Target: Stage V sporulation protein G from Eubacteriales.

Target sequence: MEITNIKVRPVEGMPRLKAYASIVLDNQLAINDMMVIQTDHGLCVEFPKTKRVKKAGWELVAPLNRKTRYGMQTQILEAYRSTTENKIA

Starting binder sequence: MSAGERRARFDRIFARNFARLASERIVRRAARRPRSRLRLIARLTRILARIMARRGFADVPRERVQVAVERQMVKLLSQ

Predicted complex (target, then binder):
Amino acid sequence: MEITNIKVRPVEGMPRLKAYASIVLDNQLAINDMMVIQTDHGLCVEFPKTKRVKKAGWELVAPLNRKTRYGMQTQILEAYRSTTENKIA
Amino acid sequence: MSAGERRARFDRIFARNFARLASERIVRRAARRPRSRLRLIARLTRILARIMARRGFADVPRERVQVAVERQMVKLLSQ
Repeated sequence: MEITNIKVRPVEGMPRLKAYASIVLDNQLAINDMMVIQTDHGLCVEFPKTKRVKKAGWELVAPLNRKTRYGMQTQILEAYRSTTENKIA
Repeated sequence: MSAGERRARFDRIFARNFARLASERIVRRAARRPRSRLRLIARLTRILARIMARRGFADVPRERVQVAVERQMVKLLSQ
């Protein structure tokens, strides 16, 4: 299972919410409404959350292990940095 | 109360109080200048952090309250 596309939409003028992100897995499945967040410990990625009352706050789509989560986060953050750092000049 | 139900209660109370404090007009005017936007975010974060603490969410970091403020502002500005 591979990320075959990453789209990053930067958010301007917000200290912590830096971007929305979408990914495509194996050219077959899209995950939308991910966020790039500036924390006190660096940038992180938040996965979409369910709106169901009993499950509120649960990730609607979630990596099943830390290795997968970290790998996905790393790729999305690399795309974010590439998008935003190319605007420096 | 489960962690999920607690988060849902947070979101409901937060959204209600955010709407009382910040109209679309207020947010759009503040967003025109970077310093005004940052001042509004800081003020709303401080006020909403106090409200949420009184409602049983004192353990929620101010950083997390600020993210919630920023999300609501982006939603308004994208309309």

All structures and binding outcomes below were predicted computationally, and none was measured.

## Mutant 1: Val74→Phe

Val74, in the binder's fourth helix, rested against target Met14. With phenylalanine there, computed binding stayed about level. The ring reached target Val11, Leu17 and Tyr20 instead, and binder Arg37 gained a hydrogen bond to the backbone of target Glu12. One hydrophobic contact may simply have been traded for others of similar worth. The starting sequence remained the working design.

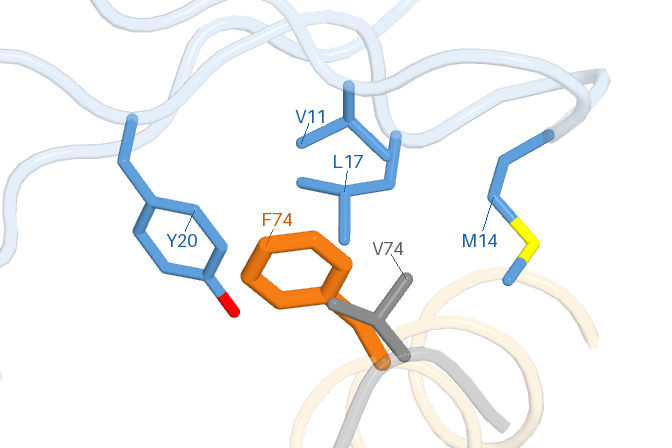
Val74→Phe near target Val11, Met14, Leu17 and Tyr20, with the old side chain gray, the new one orange and target residues blue. Dashes in these pictures mark polar contacts in a single prediction; a bond that most other predictions lack is treated as absent in the text.

## Mutant 2: Ala8→Tyr

Ala8, in the binder's first helix, had no consistent contact with the target. The mutation made little difference to predicted binding and was not kept. Tyrosine did reach target Val53 and Ala56, but this small patch apparently offered little at that stage.

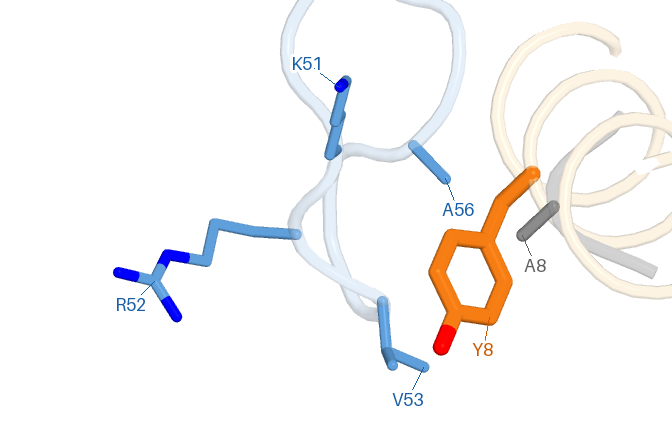
Ala8→Tyr beside target Lys51, Arg52, Val53 and Ala56.

## Mutant 3: Gln66→Thr

Binder Gln66, in helix 4, lay along target Arg16. Predicted binding was weaker with threonine, and the complex could not be modelled reliably. A short, β-branched side chain may fail to reach the arginine, and it also suits a helix less well than glutamine.

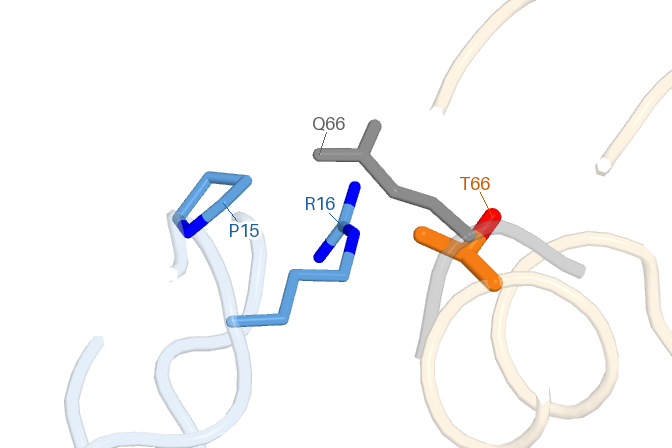
Gln66→Thr with target Pro15 and Arg16.

## Mutant 4: Gln66→Arg + Glu70→Gly + Arg71→Tyr

These three helix 4 residues covered much of the site. Gln66 touched target Arg16, and Arg71 touched target Met35. Glu70 sat against the target's Met14, Pro15 and Arg16 and hydrogen-bonded to the backbone of Arg16 and Leu17.

Computed binding fell sharply, leaving no dependable binding geometry. Glycine cannot make the glutamate's side-chain hydrogen bonds, and Arg66 would bring a positive charge toward target Arg16, but the three effects could not be separated.

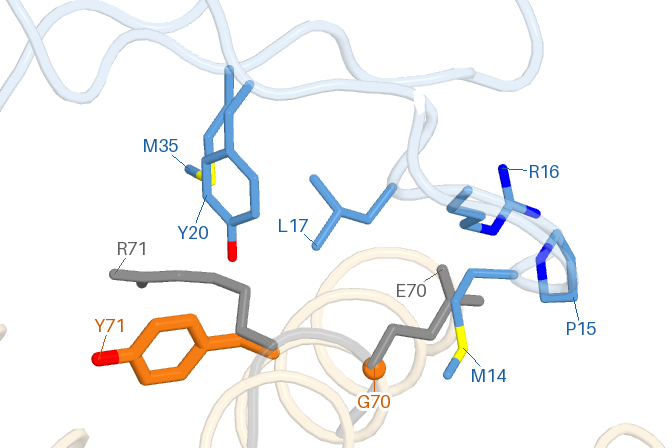
Glu70→Gly and Arg71→Tyr overlaid on the earlier design's pose, with target Met14 to Leu17, Tyr20 and Met35.

## Mutant 5: Glu70→Tyr

Here only binder Glu70, the hydrogen-bond partner of the target's Arg16 and Leu17 backbone, was changed. Predicted binding was much weaker, and the binder's placement became uncertain. A carboxylate can accept hydrogen bonds from neighboring backbone NH groups, an arrangement that a bulky ring with one hydroxyl probably could not copy.

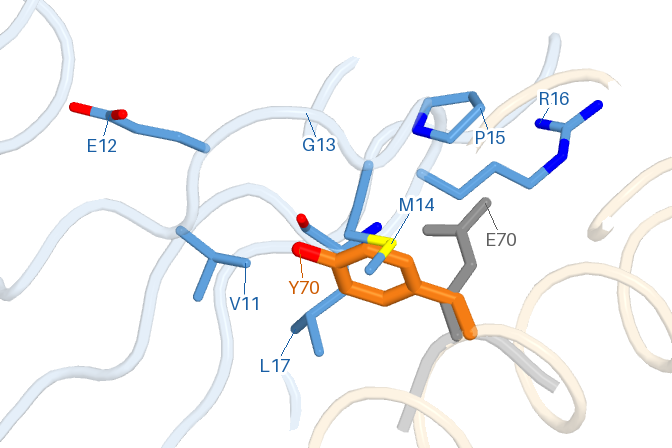
Glu70→Tyr overlaid on the earlier design's pose, beside the target loop from Val11 to Leu17.

## Mutant 6: Glu70→Thr

A small polar residue replaced the same glutamate against the target's Met14–Leu17 loop. Computed binding dropped steeply, with no trustworthy model of the complex. Threonine can hydrogen-bond, but it is uncharged and was probably too short to reach the backbone.

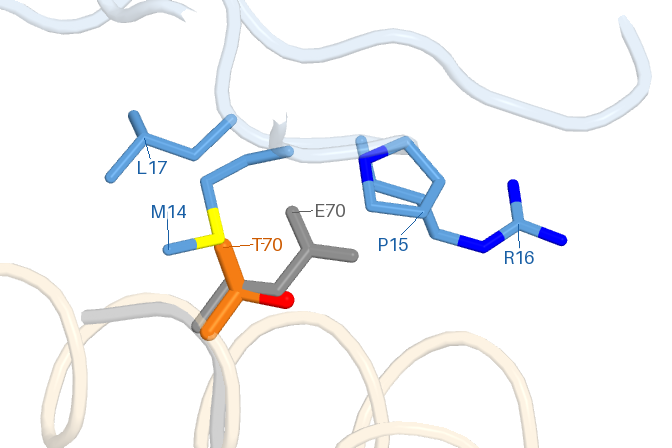
Glu70→Thr overlaid on the earlier design's pose, with target Met14, Pro15, Arg16 and Leu17.

## Mutant 7: Glu70→Ile

Isoleucine put a purely nonpolar side chain where Glu70 had met target Met14 and Pro15 and bonded to the loop backbone. Predicted binding was again far weaker, and no clear docking emerged. With bulky, small polar and nonpolar replacements all faring alike, the glutamate's hydrogen bonds seemed to matter more than filling the space.

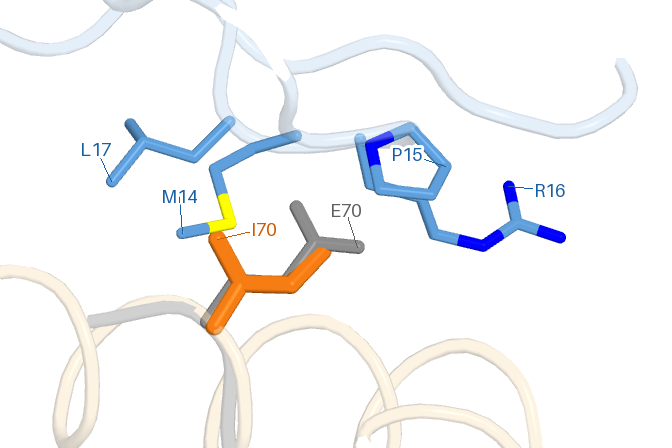
Glu70→Ile overlaid on the earlier design's pose, next to target Met14 through Leu17.

## Mutant 8: Glu63→Lys

Binder Glu63, in helix 4, formed a salt bridge with target Arg16 and touched Thr39, while lying near the similarly charged Asp40. Reversing its charge sent computed binding far down, and the pose was no longer well defined. Any attraction to Asp40 was likely outweighed by losing the salt bridge and facing Arg16 with another positive charge.

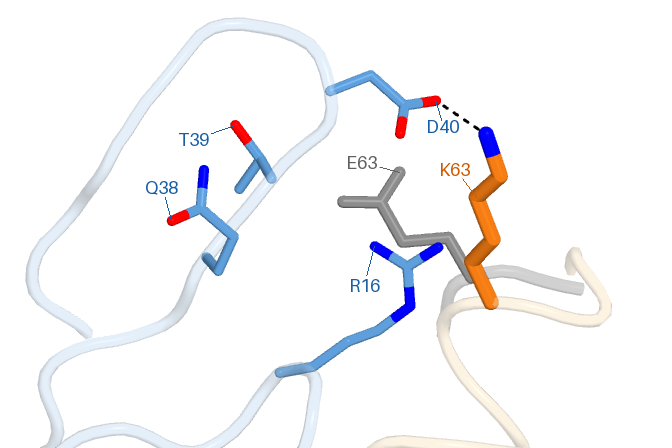
Glu63→Lys among target Arg16, Gln38, Thr39 and Asp40.

## Mutant 9: Ile41→Thr

Ile41, in the binder's third helix, leaned on target Pro15. The mutant had weaker predicted binding and no reliable placement. Threonine is smaller and more polar, so it probably gave the proline ring a poorer surface, though it may also have loosened the binder's own packing.

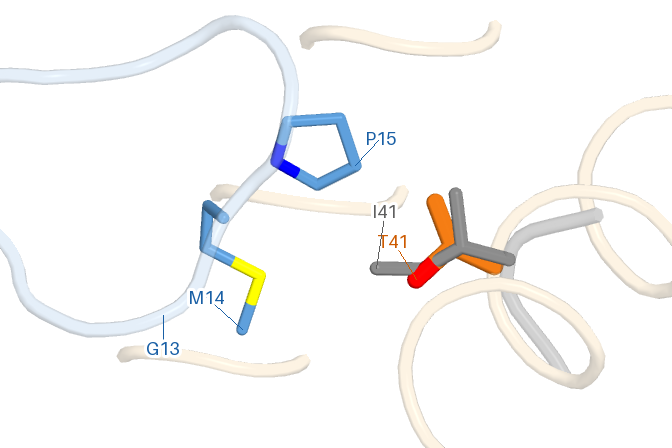
Ile41→Thr near target Gly13, Met14 and Pro15.

## Mutant 10: Arg71→Ile

Binder Arg71 lay against Met35 on a target strand. Computed binding went up, and this mutant became the working design. Isoleucine kept the Met35 contact, while binder Ala8 now touched target Ala56 and binder Glu63 touched target Asp40. A compact hydrophobic side chain plausibly suited the methionine better than a long, charged one.

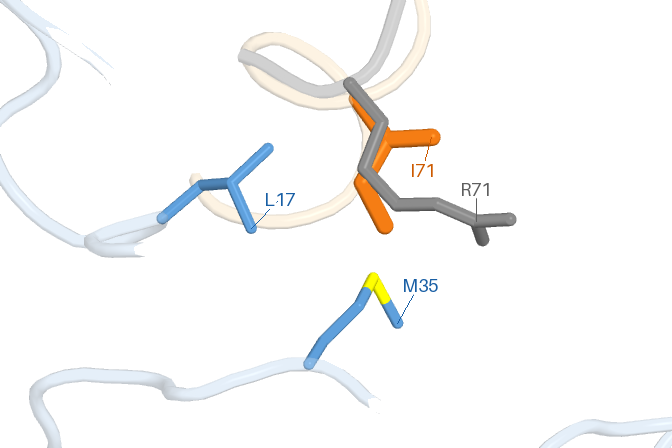
Arg71→Ile with target Leu17 and Met35.

## Mutant 11: Met1→Glu + Ala8→Tyr + Val74→Phe

In the new working design, binder Met1 had no regular target partner, Ala8 touched target Ala56, and Val74 touched target Met14, Leu17 and Tyr20. Predicted binding was stronger, so all three mutations were carried forward.

Tyr8 met target Val53, Phe74 lay against target Val11, Leu17 and Tyr20, and Glu1 made no lasting contact. Binder Arg7 picked up target Ala56, while binder Arg37 and Met73 left target Met14. Broader hydrophobic coverage may have helped, but no single mutation could be credited: Tyr8 and Phe74 had each been neutral before Ile71 was present, and Glu1 was never tried alone.

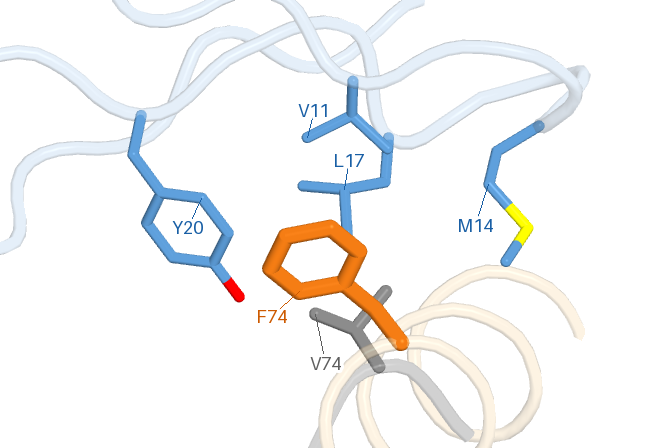
Val74→Phe amid target Val11, Met14, Leu17 and Tyr20.

## Mutant 12: Tyr8→Gln + Glu63→Asp + Leu77→Lys

Binder Tyr8 contacted target Val53, and Leu77 only grazed target Met14. Glu63 held its salt bridge to target Arg16, touched Thr39 and by now also hydrogen-bonded to the Asp40 backbone. Computed binding went down a long way.

Gln8 still met Val53 and Lys77 brushed target Glu12, while binder Arg7 lost target Ala56. Asp63 still touched Arg16 but lost the salt bridge, the hydrogen bond and Thr39, and its charge stayed near Asp40. The shorter acid was a plausible cause, although it was not isolated.

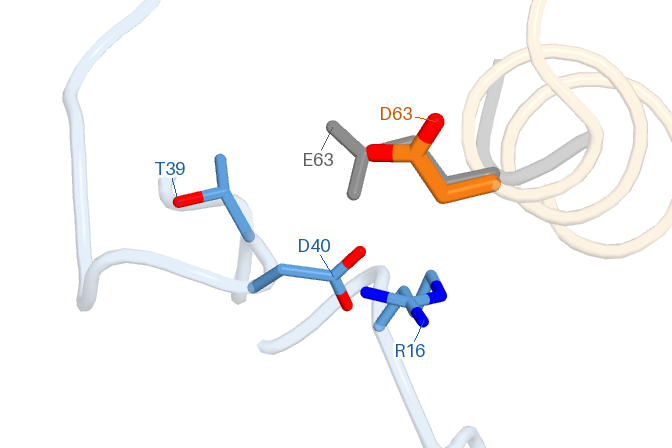
Glu63→Asp with target Arg16, Thr39 and Asp40.

## Mutant 13: Ser78→Ala

Ser78, near the binder's C-terminus, did not consistently engage the target. Predicted binding was essentially unchanged. Alanine found no partner either, as might be expected outside the interface, and the serine was retained.

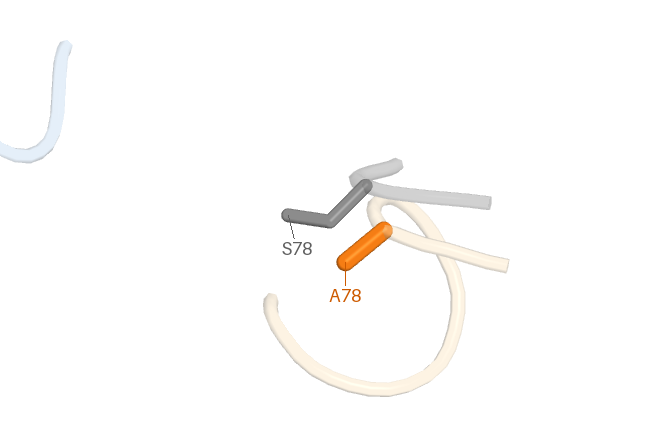
Ser78→Ala, with no target residue near enough to be drawn.

## Mutant 14: Tyr8→Phe + Glu63→Leu + Phe74→Tyr

Binder Tyr8 sat on target Val53, Glu63 bonded to target Arg16 and Asp40, and Phe74 covered target Val11, Leu17 and Tyr20. Together the mutations lowered computed binding.

Phe8 kept Val53. Leu63 still touched Arg16 and Thr39 and removed the repulsion with Asp40, but it could form neither polar bond. Tyr74 lost Leu17, and binder Arg7 lost target Ala56. Either the missing bonds or a hydroxyl added at a hydrophobic patch could have contributed.

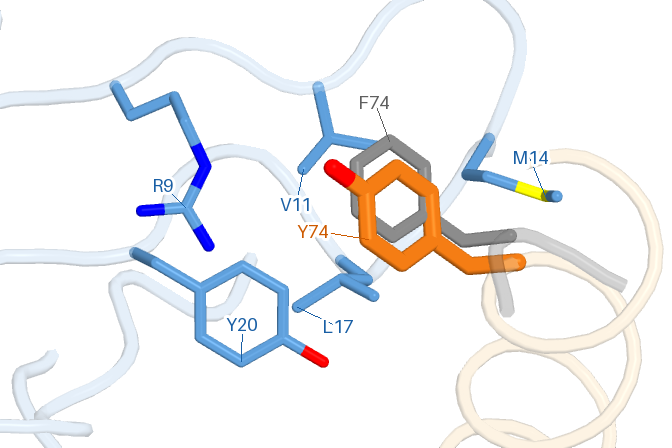
Phe74→Tyr near target Arg9, Val11, Met14, Leu17 and Tyr20.

## Mutant 15: Ala19→Ser

Ala19, in binder helix 1, lay outside the interface. Computed binding held about steady, and the mutation was not adopted. Serine likewise stayed clear of the target. Binder Arg7 lost its contact with target Ala56, which suggested that this contact mattered little.

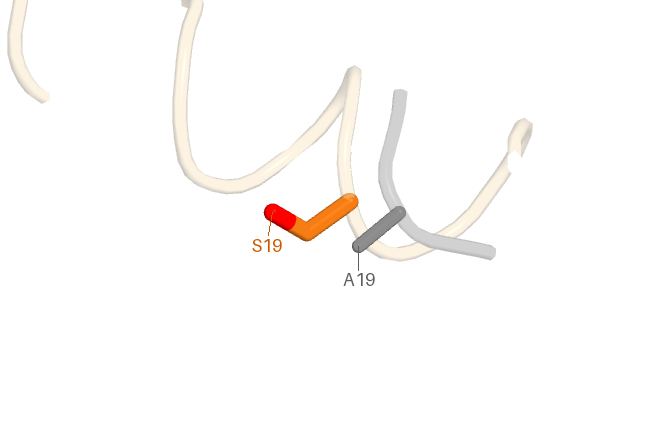
Ala19→Ser, with no target residue within drawing range.

## Mutant 16: Gly4→Asp

Gly4, early in binder helix 1, made only glancing contact with target Val53 and Ala56. Predicted binding was weaker with aspartate. The new side chain touched and hydrogen-bonded to target Trp58, while binder Arg7 lost target Ala56. These contacts did not clearly explain the decline, though a charged group may be costly in so close an approach.

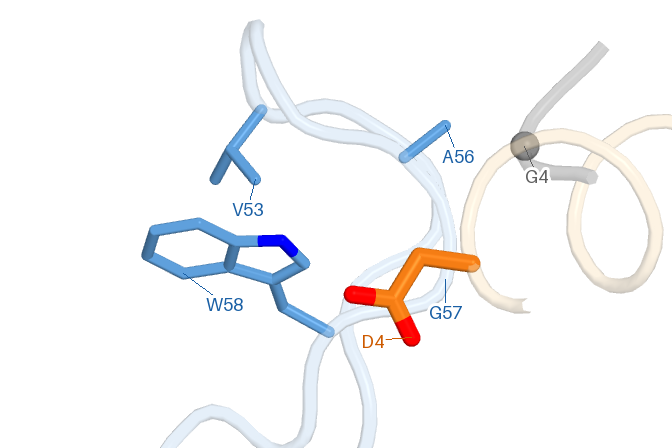
Gly4→Asp beside target Val53, Ala56, Gly57 and Trp58.

## Mutant 17: Ala68→Leu

Ala68 sat in binder helix 4 with no persistent target contact. Computed binding rose, and Leu68 joined the working design. Leucine did not engage the target either, so the contacts offered no explanation. It may have steadied the helix that carries most of the interface.

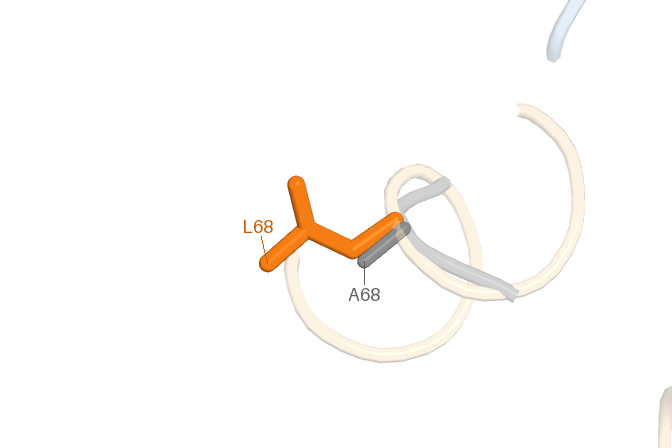
Ala68→Leu, with no target residue close enough to show.

## Mutant 18: Phe10→Tyr + Glu63→Asp + Ile71→Arg

Binder Phe10 had no regular target contact, Glu63 engaged target Arg16, Thr39 and Asp40, and Ile71 rested on target Met35. Predicted binding was far weaker.

Tyr10 stayed off the target, and Asp63 again lacked both the salt bridge and the backbone hydrogen bond. Arg71 kept Met35 but brought positive charge near target Lys51, as binder Arg64 now did near target Lys49. Shortening the acid and undoing the gain from Mutant 10 probably both counted, in unknown shares.

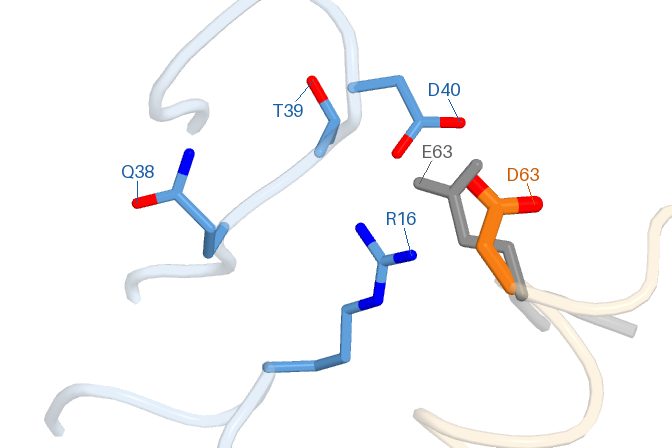
Glu63→Asp with target Arg16, Gln38, Thr39 and Asp40.

## Mutant 19: Ile71→Tyr

An aromatic ring replaced binder Ile71 against target Met35. Computed binding decreased sharply, even though tyrosine kept Met35 and added target Tyr20. The ring may have been too bulky or its hydroxyl poorly accommodated. Of the three residues seen here, the compact, nonpolar one fared best.

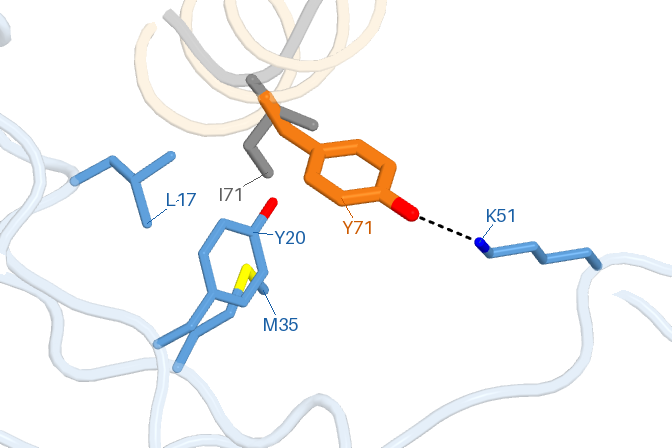
Ile71→Tyr among target Leu17, Tyr20, Met35 and Lys51.

## The final design

Mutant 17 was the best overall, with a confidently modelled interface and much stronger predicted binding than the start. It carried Met1→Glu + Ala8→Tyr + Ala68→Leu + Arg71→Ile + Val74→Phe.

Final sequence: ESAGERRYRFDRIFARNFARLASERIVRRAARRPRSRLRLIARLTRILARIMARRGFADVPRERVQVLVEIQMFKLLSQ

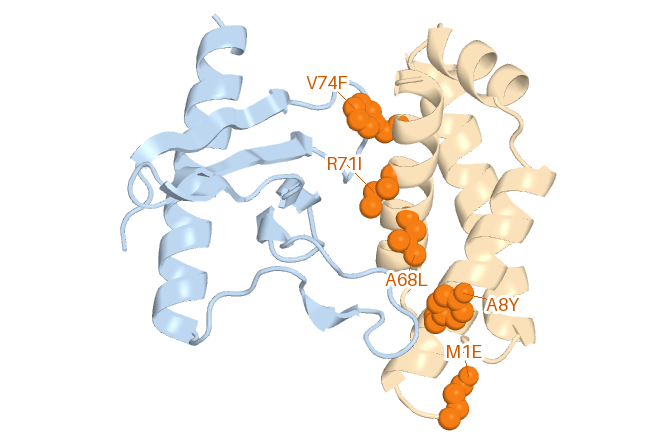
The whole final complex, with the target pale blue, the binder pale orange and side chains that differ from the start as orange spheres.

## What the target wants

The predictions favored a binder whose fourth helix grips the target's Met14–Leu17 loop with two glutamates. Glu70 hydrogen-bonded to the backbone of target Arg16 and Leu17, and Glu63 paired with the Arg16 side chain. Every mutant that altered either had weaker predicted binding, although at position 63 only lysine was tested alone. Binder Gln66 beside target Arg16 and Ile41 near target Pro15 were both preferred to threonine.

Next to these anchors, the models favored a compact hydrophobic residue at binder position 71 against target Met35. Phe74 on target Val11, Leu17 and Tyr20, and Tyr8 on target Val53, belonged to a beneficial combination but showed no gain singly. Leu68 helped without a direct contact. Binder Arg64, salt-bridged to target Glu46, and Val67, against target Arg16 and Ile37, also lined the interface but were never varied.

The predictions argued against replacing either glutamate, putting arginine or tyrosine at position 71, or placing aspartate at position 4. Extra contacts alone did not reliably raise computed binding.